# Designing a nanobody against ThiS

The target is the sulfur carrier protein ThiS from Neoehrlichia mikurensis.

Target sequence: MEFKCIYKNYSYSIINIIIRGKHLINVKINNNSKTLPLNTTLSEVLDNYNTGISFAVALNNKLVPKAHYEGVYLKDGDVIDIVYPMQGG

Starting nanobody, numbered sequentially along the chain: QVQLQESGGGLVQPGGSLRLSCAASGSTSSIDNMGWYRQVPGKERELVATISSSGVTKFADSARGRFTISRGNAKNTVYLQMNNLKPEDTAVYYCWSMDRGYGRTFTWGQGTQVTVSS

Predicted complex (target, then binder):
């Protein structure tokens, strides 16, 4: 029975909103606006772009090495550019 | 302009524990998240754990339940407590930081060797 989980979710949600304030961020990915949860990492965003084709990523006009994706927490107003090679691979 | 200095690495037997420390100096008021990565020679550098300036932590699957990460009161020091160490944890461990500014500056420490040998 998921009754406990439902009650906890409602209670925590209300208290968390009041205590923490905003817990969403707005970013741009290839010029498309997107709303993401607070503390979303670059890796989590890029999982949606994993087509098997390699790409390069810039965060606020700075290239981000692949090894850093999991450690980079996104912030409100971040600009992410995902660049593929000219051929589809 | 942030400098990171790791300490606490060394040789330990399987099942043992180590506590790594990283102290930041320089323009530290701009530091947002900090963390630990590790690298086995010849392999890609991989995440171990991260901690945000607000205390939110994330861990790689290989570290969950065995490692904890914490940040000092002034937020310029990060610690990695490593328990129940395994030979697979042998690597150079790097402290890492990222500033909160739009330019997003990344800084790495020099690394500290952790060797787990039976």
């Amino acid at each position: 029975m998921e009754f406990k989980c439902i009650y906890k979710n409602y209670s925590y949600s209300i208290i968390n909103i009041i205590i923490r304030g905003k817990h969403l961020i707005n970013v741009k990915i290839n010029n498309n606006s997107k709303t993401l949860p607070l503390n979303t990492t670059l890796s989590e965003v890029l999982d949606n772009y994993n087509t098997g084709i390699s790409f390069a990523v810039a965060l606020n006009n700075k290239l981000v090495p692949k090894a850093h994706y999991e450690g980079v927490y996104l912030k409100d107003g971040d600009v992410i550019d995902i660049v593929y090679p000219m051929q589809g691979g | 302009q942030v400098q990171l200095q790791e300490s606490g690495g060394g040789l330990v037997q399987p099942g043992g524990s180590l506590r790594l420390s990283c102290a930041a100096s320089g323009s530290t008021s701009s530091i947002d998240n900090m963390g630990w990565y590790r690298q086995v020679p010849g392999k890609e550098r991989e995440l171990v754990a991260t901690i945000s300036s607000s205390g939110v932590t994330k861990f790689a699957d290989s570290a969950r339940g065995r490692f904890t990460i914490s940040r000092g009161n002034a937020k310029n020091t990060v610690y990695l407590q490593m328990n129940n160490l395994k030979p697979e944890d042998t690597a150079v461990y790097y402290c890492w930081s990222m500033d909160r500014g739009y330019g997003r500056t990344f800084t790495w420490g020099q690394g500290t060797q952790v060797t787990v040998s039976s």

All structures and binding outcomes here come from computation, and none has been measured.

## Y102F

Problem: What does removing the hydroxyl from the nanobody's CDR3 Tyr102 do?

Solution: Y102F underperforms in silico. Neither this variant nor the starting sequence has a reliable placement on ThiS, so contacts cannot explain the difference.

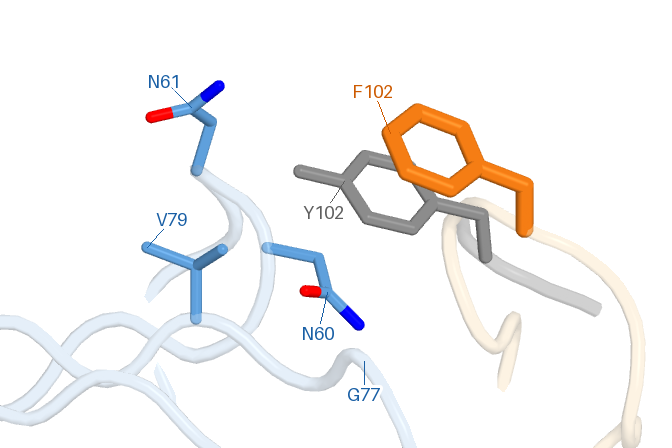
Y102F with target Asn60, Asn61, Gly77 and Val79; close-ups show old side chains in gray, new ones in orange and target residues in blue. The close-ups each come from a single predicted structure, whose polar contacts are dashed; the text counts only contacts that most of the models share.

## D32L, N33I and W96I

Problem: How do aliphatic side chains fare at CDR1 positions 32 and 33 and CDR3 position 96?

Solution: With D32L, N33I and W96I, predicted binding is reduced. The binding mode remains uncertain, and no single mutation can be blamed.

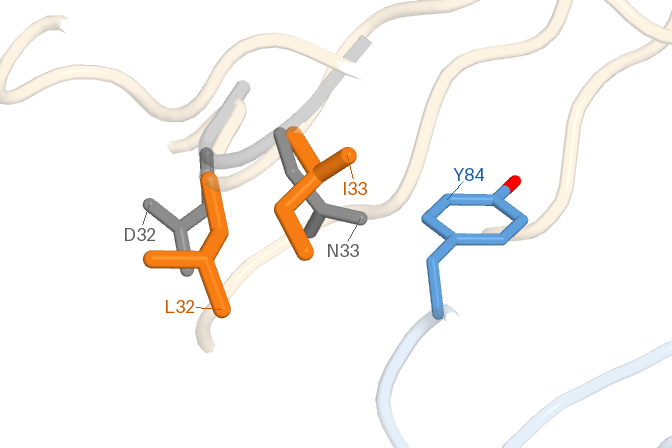
N33I and D32L with target Tyr84.

## D32T, K58L and G103S

Problem: What if CDR1 and CDR2 each lose a charge while a CDR3 glycine becomes serine?

Solution: D32T, K58L and G103S give weaker predicted binding. There is still no dependable interface to interpret.

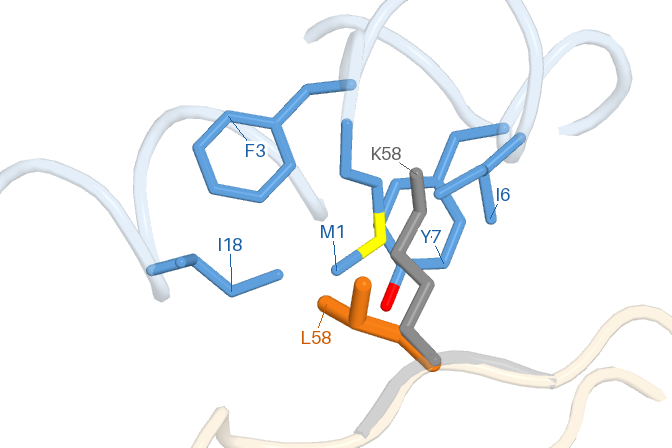
K58L with target Met1, Phe3, Ile6, Tyr7 and Ile18.

## T105S and F106N

Problem: Does CDR3 benefit from smaller, more polar residues at 105 and 106?

Solution: The T105S and F106N variant underperforms in silico. It gives up a methyl group and an aromatic ring, and its position on ThiS stays unresolved.

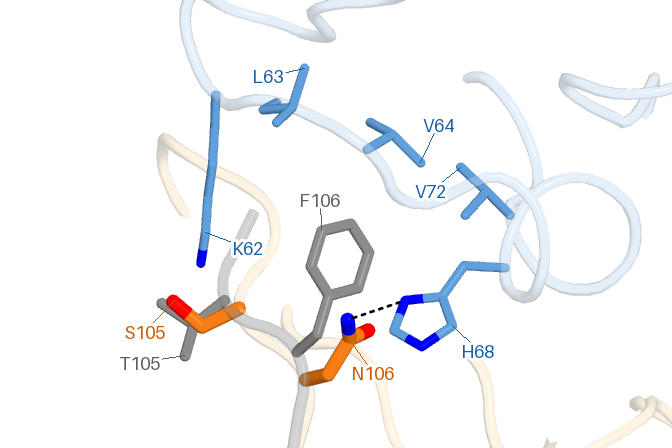
F106N and T105S with target Lys62, Leu63, Val64, His68 and Val72.

## T50V, T105I and F106L

Problem: What about aliphatic residues at those two positions and at CDR2 position 50?

Solution: Predicted binding is reduced for T50V, T105I and F106L. No convincing complex emerges to show why.

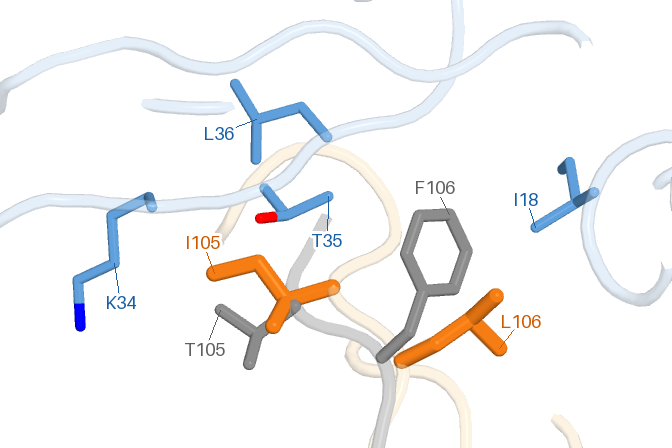
F106L and T105I with target Ile18, Lys34, Thr35 and Leu36.

## Y102Q

Problem: Can a flexible amide replace the ring at CDR3 position 102?

Solution: Y102Q has weaker predicted binding. The docking is again too uncertain to offer a reason, and the starting design remains the parent sequence.

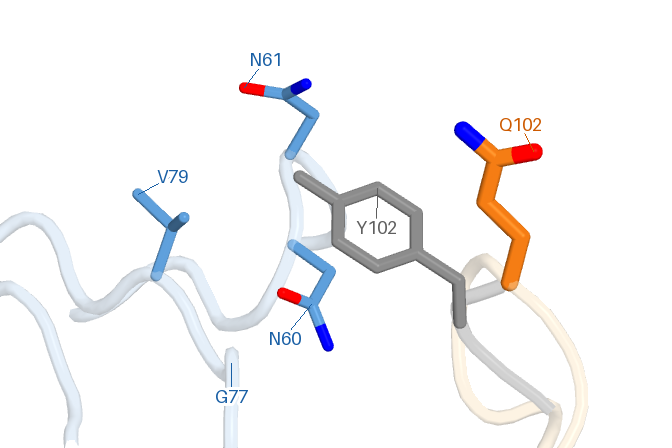
Y102Q with target Asn60, Asn61, Gly77 and Val79.

## W96Y

Problem: What happens when Trp96, at the base of CDR3, becomes tyrosine?

Solution: W96Y outperforms in silico. The nanobody now adopts a well-defined position, with Tyr96 resting against the target's helical Gly71 and hydrogen bonding to its backbone.

Glycine has no side chain, so a partner can approach its backbone closely. Tyrosine plausibly offers a shape and a hydrogen-bonding tip that suit this spot better than the bulkier indole. This variant becomes the parent sequence.

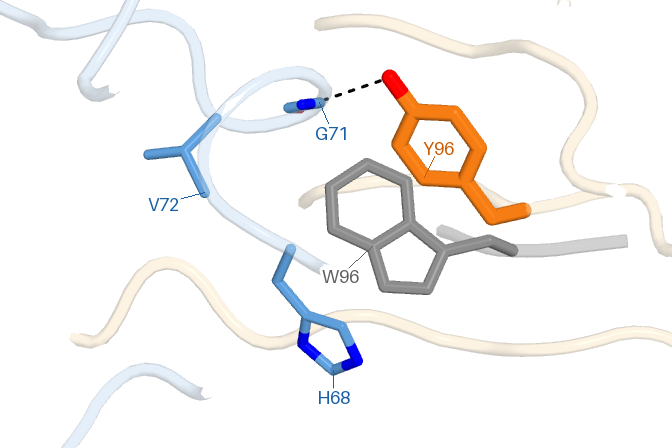
W96Y with target His68, Gly71 and Val72.

## V56A and Y102N

Problem: How does the parent sequence respond to smaller side chains at CDR2 position 56 and CDR3 position 102?

Solution: With V56A and Y102N, predicted binding is greatly improved. Ala56 keeps valine's contact with target Asn39 but loses a backbone hydrogen bond to target Tyr73. Asn102, like the tyrosine before it, lies against target Asn60 and bonds to it through the nanobody backbone. The nanobody's Arg104 gains contact with target Val72.

Less bulk may let the loops seat better, though the contacts hardly explain so large a gain and neither mutation is isolated. Both are carried forward.

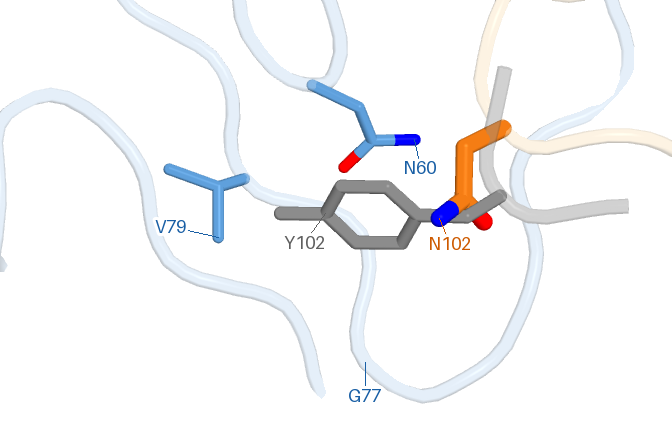
Y102N with target Asn60, Gly77 and Val79.

## T105P

Problem: Can CDR3 accommodate proline at position 105?

Solution: T105P makes predicted binding much weaker. Thr105 hydrogen bonds to target Lys62 in the parent sequence, whereas the variant has no reliable placement. Proline removes the hydroxyl and constrains the backbone, which may distort the loop between the nanobody's Arg104 and Phe106.

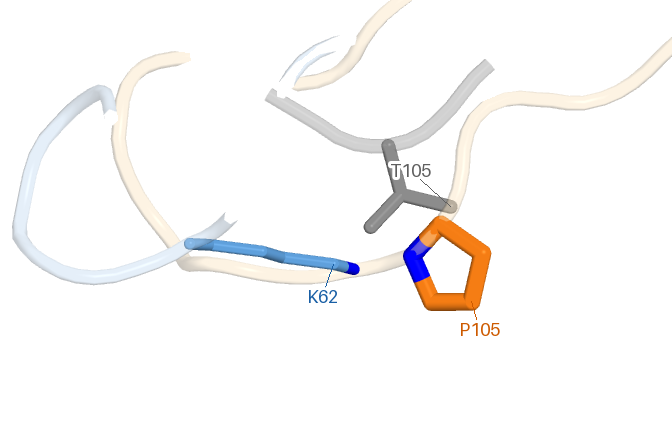
T105P with target Lys62.

## S52M, R104Q and F106S

Problem: What follows from lengthening CDR2 Ser52 while replacing Arg104 and Phe106 in CDR3?

Solution: S52M, R104Q and F106S underperform badly in silico, leaving the binding mode undefined.

In the parent sequence, Ser52 hydrogen bonds to target Asn39 and touches Tyr73. Arg104 lies along the target's Leu59, Val72 and Lys75 and forms a salt bridge with Asp78. Phe106 covers target His68, Gly71 and Val72. A hydroxyl, a charge and a ring disappear together, and any of them could matter.

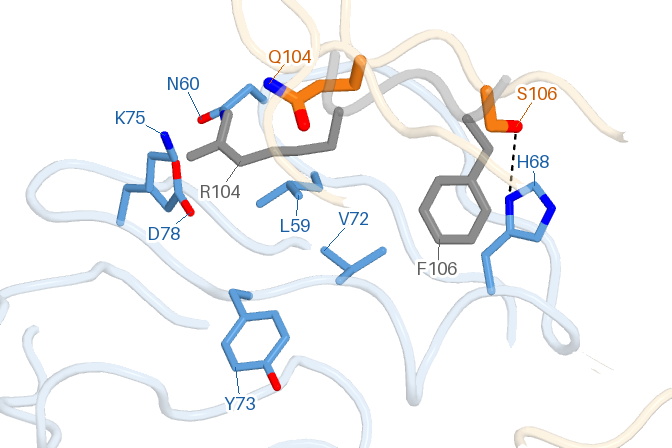
R104Q and F106S with target Leu59, Asn60, His68, Val72, Tyr73, Lys75 and Asp78.

## R100A

Problem: What does trimming CDR3 Arg100 to alanine do?

Solution: R100A leaves predicted binding essentially unchanged. Arginine and alanine both just graze target Lys75, suggesting that the long side chain adds little. The nanobody's Arg104 loses contact with target Val72 at no evident cost. The parent sequence keeps Arg100.

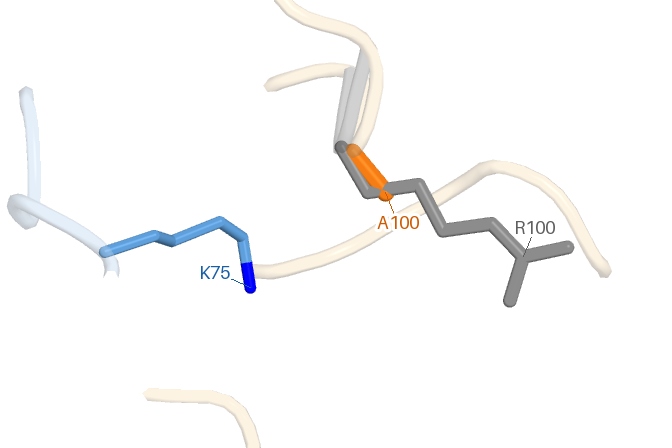
R100A with target Lys75.

## Y96K

Problem: Can lysine stand in for the nanobody's Tyr96?

Solution: Predicted binding is sharply reduced by Y96K. Tyrosine's contact and hydrogen bond with target Gly71 give way to an uncertain complex. Lysine can donate hydrogen bonds, but its flexible, charged chain is probably a poor substitute for a rigid ring that holds a hydroxyl in place.

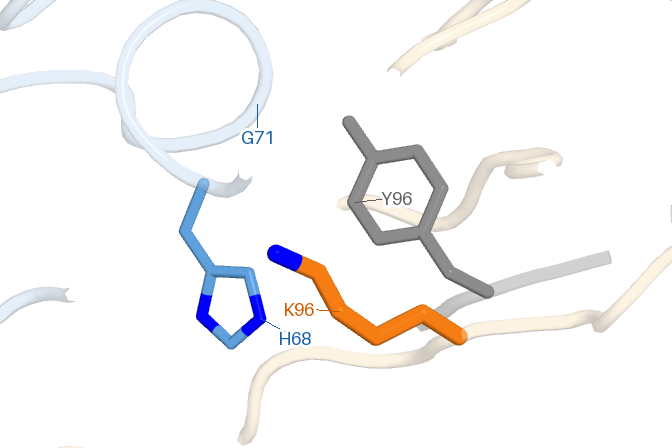
Y96K with target His68 and Gly71.

## S52I, S54Y and F106T

Problem: What if two CDR2 serines grow while CDR3 Phe106 shrinks?

Solution: S52I, S54Y and F106T give far weaker predicted binding. Both serines' hydrogen bonds to target Asn39 vanish, although Ile52 still touches target Tyr73. Neither Tyr54 nor Thr106 holds a lasting contact.

The nanobody's Tyr37, Ala56 and Tyr96 also lose their packing against target Ala67, Asn39 and Gly71, respectively. Its Met98 gains contact with target Gly71, and its Arg104 bonds to the target's Tyr73 backbone, but these apparently cannot compensate.

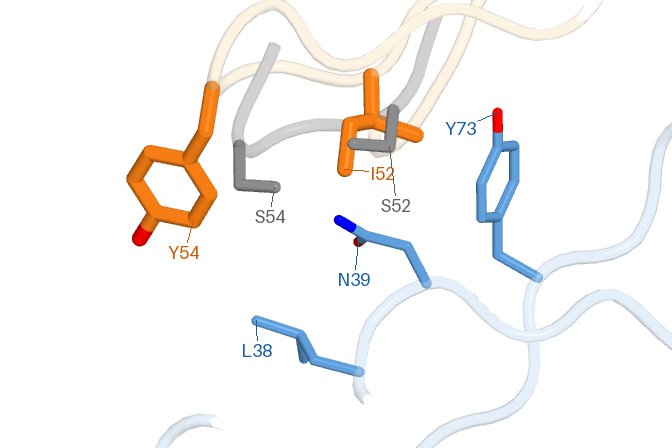
S52I and S54Y with target Leu38, Asn39 and Tyr73.

## D32S and S54H

Problem: How do serine at CDR1 position 32 and histidine at CDR2 position 54 fare?

Solution: The D32S and S54H variant strongly underperforms in silico and cannot be docked with certainty. In the parent sequence, Asp32 forms a salt bridge with target Lys75, and Ser54 hydrogen bonds to target Asn39. Serine cannot supply the negative charge, and histidine may crowd the Asn39 loop. Either could be responsible.

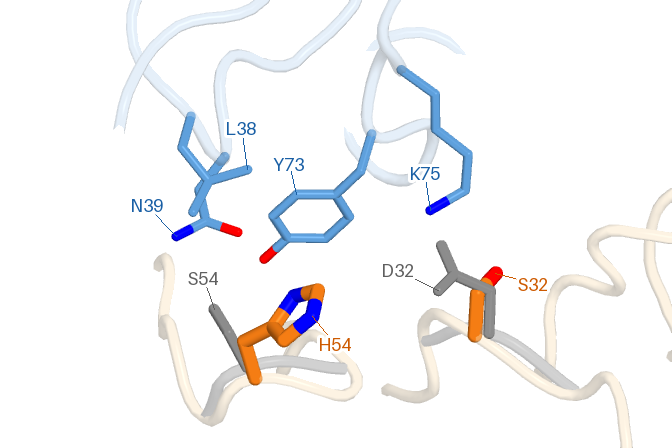
S54H and D32S with target Leu38, Asn39, Tyr73 and Lys75.

## R100F and T105S

Problem: What does a ring at CDR3 position 100 do alongside serine at 105?

Solution: R100F and T105S greatly reduce predicted binding, and the interface becomes indeterminate. Arg100 only brushes target Lys75, and serine retains a hydroxyl like the one Thr105 offers target Lys62, so the old contacts explain little. The ring's bulk or the loss of threonine's branching might alter the loop.

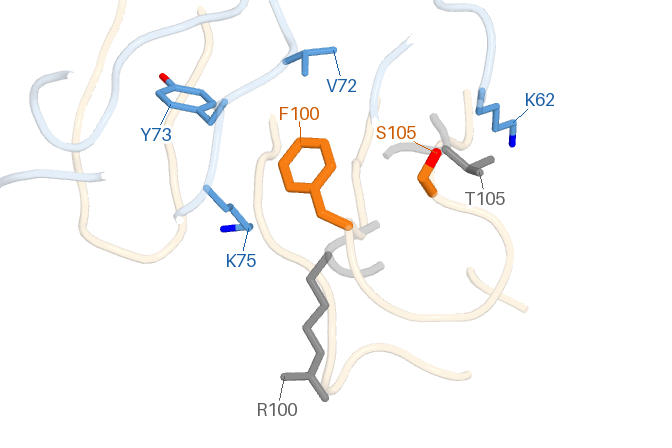
R100F and T105S with target Lys62, Val72, Tyr73 and Lys75.

## A56N, N102Q and G103Q

Problem: Is there room for larger amides at CDR2 position 56 and CDR3 positions 102 and 103?

Solution: Predicted binding is much weaker with A56N, N102Q and G103Q, and no trustworthy arrangement remains. The original residues meet the target's Asn39, Asn60 and, faintly, Lys62, respectively. Crowding or the loss of glycine's backbone freedom could be the cause, but the effects cannot be separated.

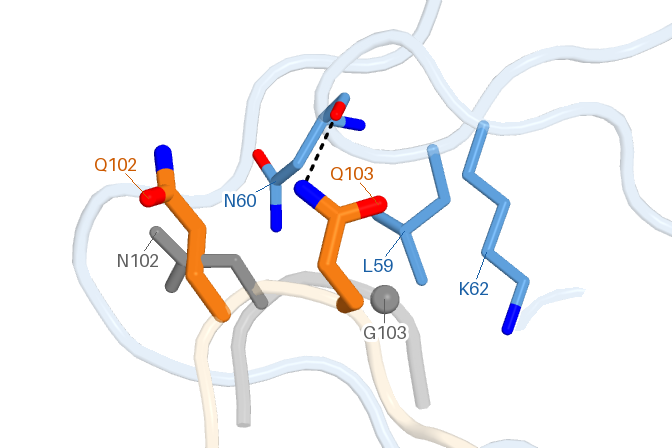
N102Q and G103Q with target Leu59, Asn60 and Lys62.

## R104Q

Problem: What happens when CDR3 Arg104 alone becomes glutamine?

Solution: R104Q underperforms by a wide margin in silico. Gln104 keeps neither the salt bridge with target Asp78 nor the contacts with Leu59, Val72 and Lys75. The nanobody shifts, breaking hydrogen bonds from its Tyr37 to the target's Gly71 backbone and from its Ser52 and Lys58 to target Asn39.

Arginine's reach and positive charge appear to anchor the wider interface, a job the shorter, neutral glutamine does not take over.

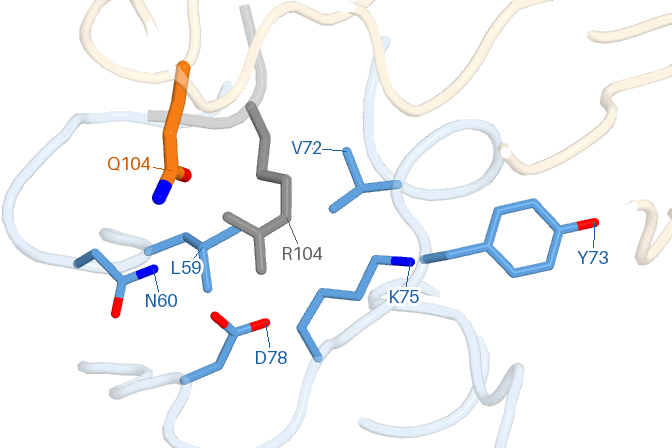
R104Q with target Leu59, Asn60, Val72, Tyr73, Lys75 and Asp78.

## T57R, M98A and R100A

Problem: How does arginine at CDR2 position 57 combine with alanines at CDR3 positions 98 and 100?

Solution: With T57R, M98A and R100A, predicted binding is improved. Position 57 has no persistent contact before or after. Met98 lies against target Val72, whereas Ala98 skims Gly71, and position 100 still grazes target Lys75. The nanobody's Thr50 gains a backbone hydrogen bond to target Tyr73, while its Thr105 loses the bond to target Lys62.

R100A alone is neutral, so the gain probably involves the other mutations, perhaps through a slight reseating of the loops. All three enter the parent sequence.

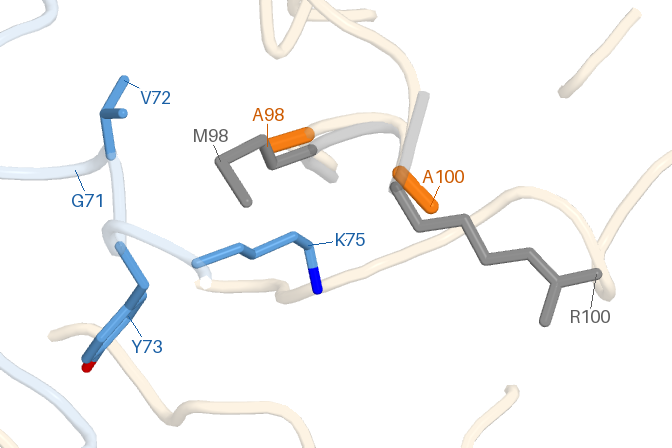
M98A and R100A with target Gly71, Val72, Tyr73 and Lys75.

## S52D and F106Y

Problem: What do a negative charge at CDR2 position 52 and an added hydroxyl at CDR3 position 106 do?

Solution: S52D and F106Y make predicted binding far weaker, with no clear binding mode. Ser52 normally meets target Asn39 and Tyr73, and Phe106 covers target His68, Gly71 and Val72. Burying either new polar group without a partner could be costly, though neither is tested alone.

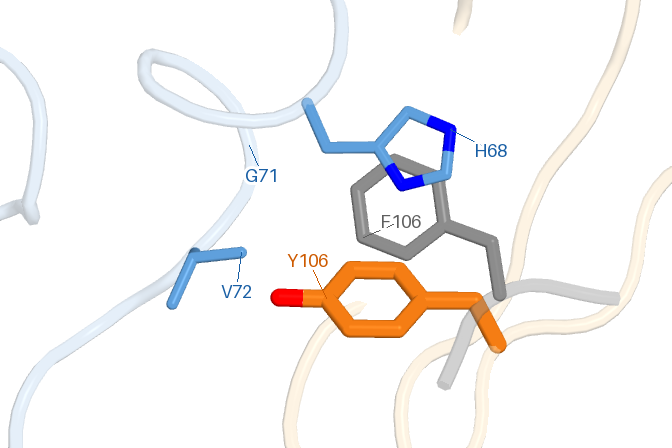
F106Y with target His68, Gly71 and Val72.

## What the predictions favor for ThiS

The best design carries V56A, T57R, W96Y, M98A, R100A and Y102N. It far outperforms the start in silico and has a well-defined modelled interface.

Final sequence: QVQLQESGGGLVQPGGSLRLSCAASGSTSSIDNMGWYRQVPGKERELVATISSSGARKFADSARGRFTISRGNAKNTVYLQMNNLKPEDTAVYYCYSADAGNGRTFTWGQGTQVTVSS

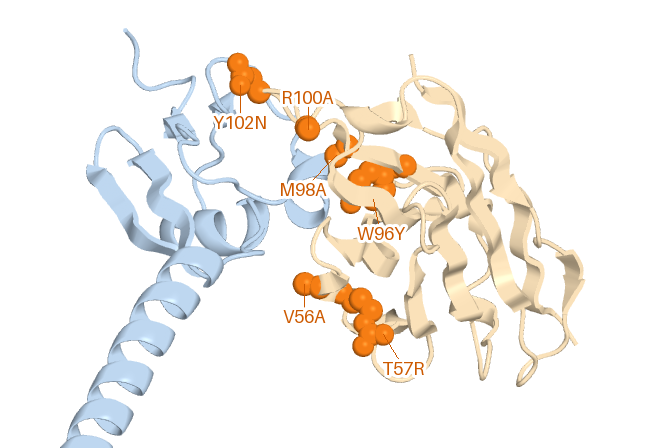
The final complex, with ThiS in pale blue, the nanobody in pale orange and side chains that differ from the start as orange spheres.

The predictions favor aromatic side chains around the target's helical patch at Ala67, His68 and Gly71. The nanobody's Tyr96 and framework Tyr37 hydrogen bond to the backbone there, as does CDR1 Asn33. Phe106 and framework Trp108 lie against target His68, and framework Leu47 meets target Glu70. Tyr96 has direct support from single mutations, while Phe106 is only ever replaced in combinations, all unfavorable.

Complementary charges flank this patch. The nanobody's Arg104 pairs with target Asp78, its Asp32 with target Lys75, and its Lys58 with target Glu44. Of these, only Arg104 is shown to matter on its own.

Near the target's Asn39 and Tyr73, the predictions favor small CDR2 residues: Thr50, Ser52, Ser54 and Ala56, with both serines hydrogen bonding to Asn39. In CDR3, the favored design sets Asn102 against target Asn60 and accepts alanine at 98 and 100.

The predictions argue against lysine at nanobody position 96, glutamine at 104 and proline at 105. With less certainty, since the evidence comes from combined mutations, they also discourage enlarging the CDR2 serines or replacing Phe106.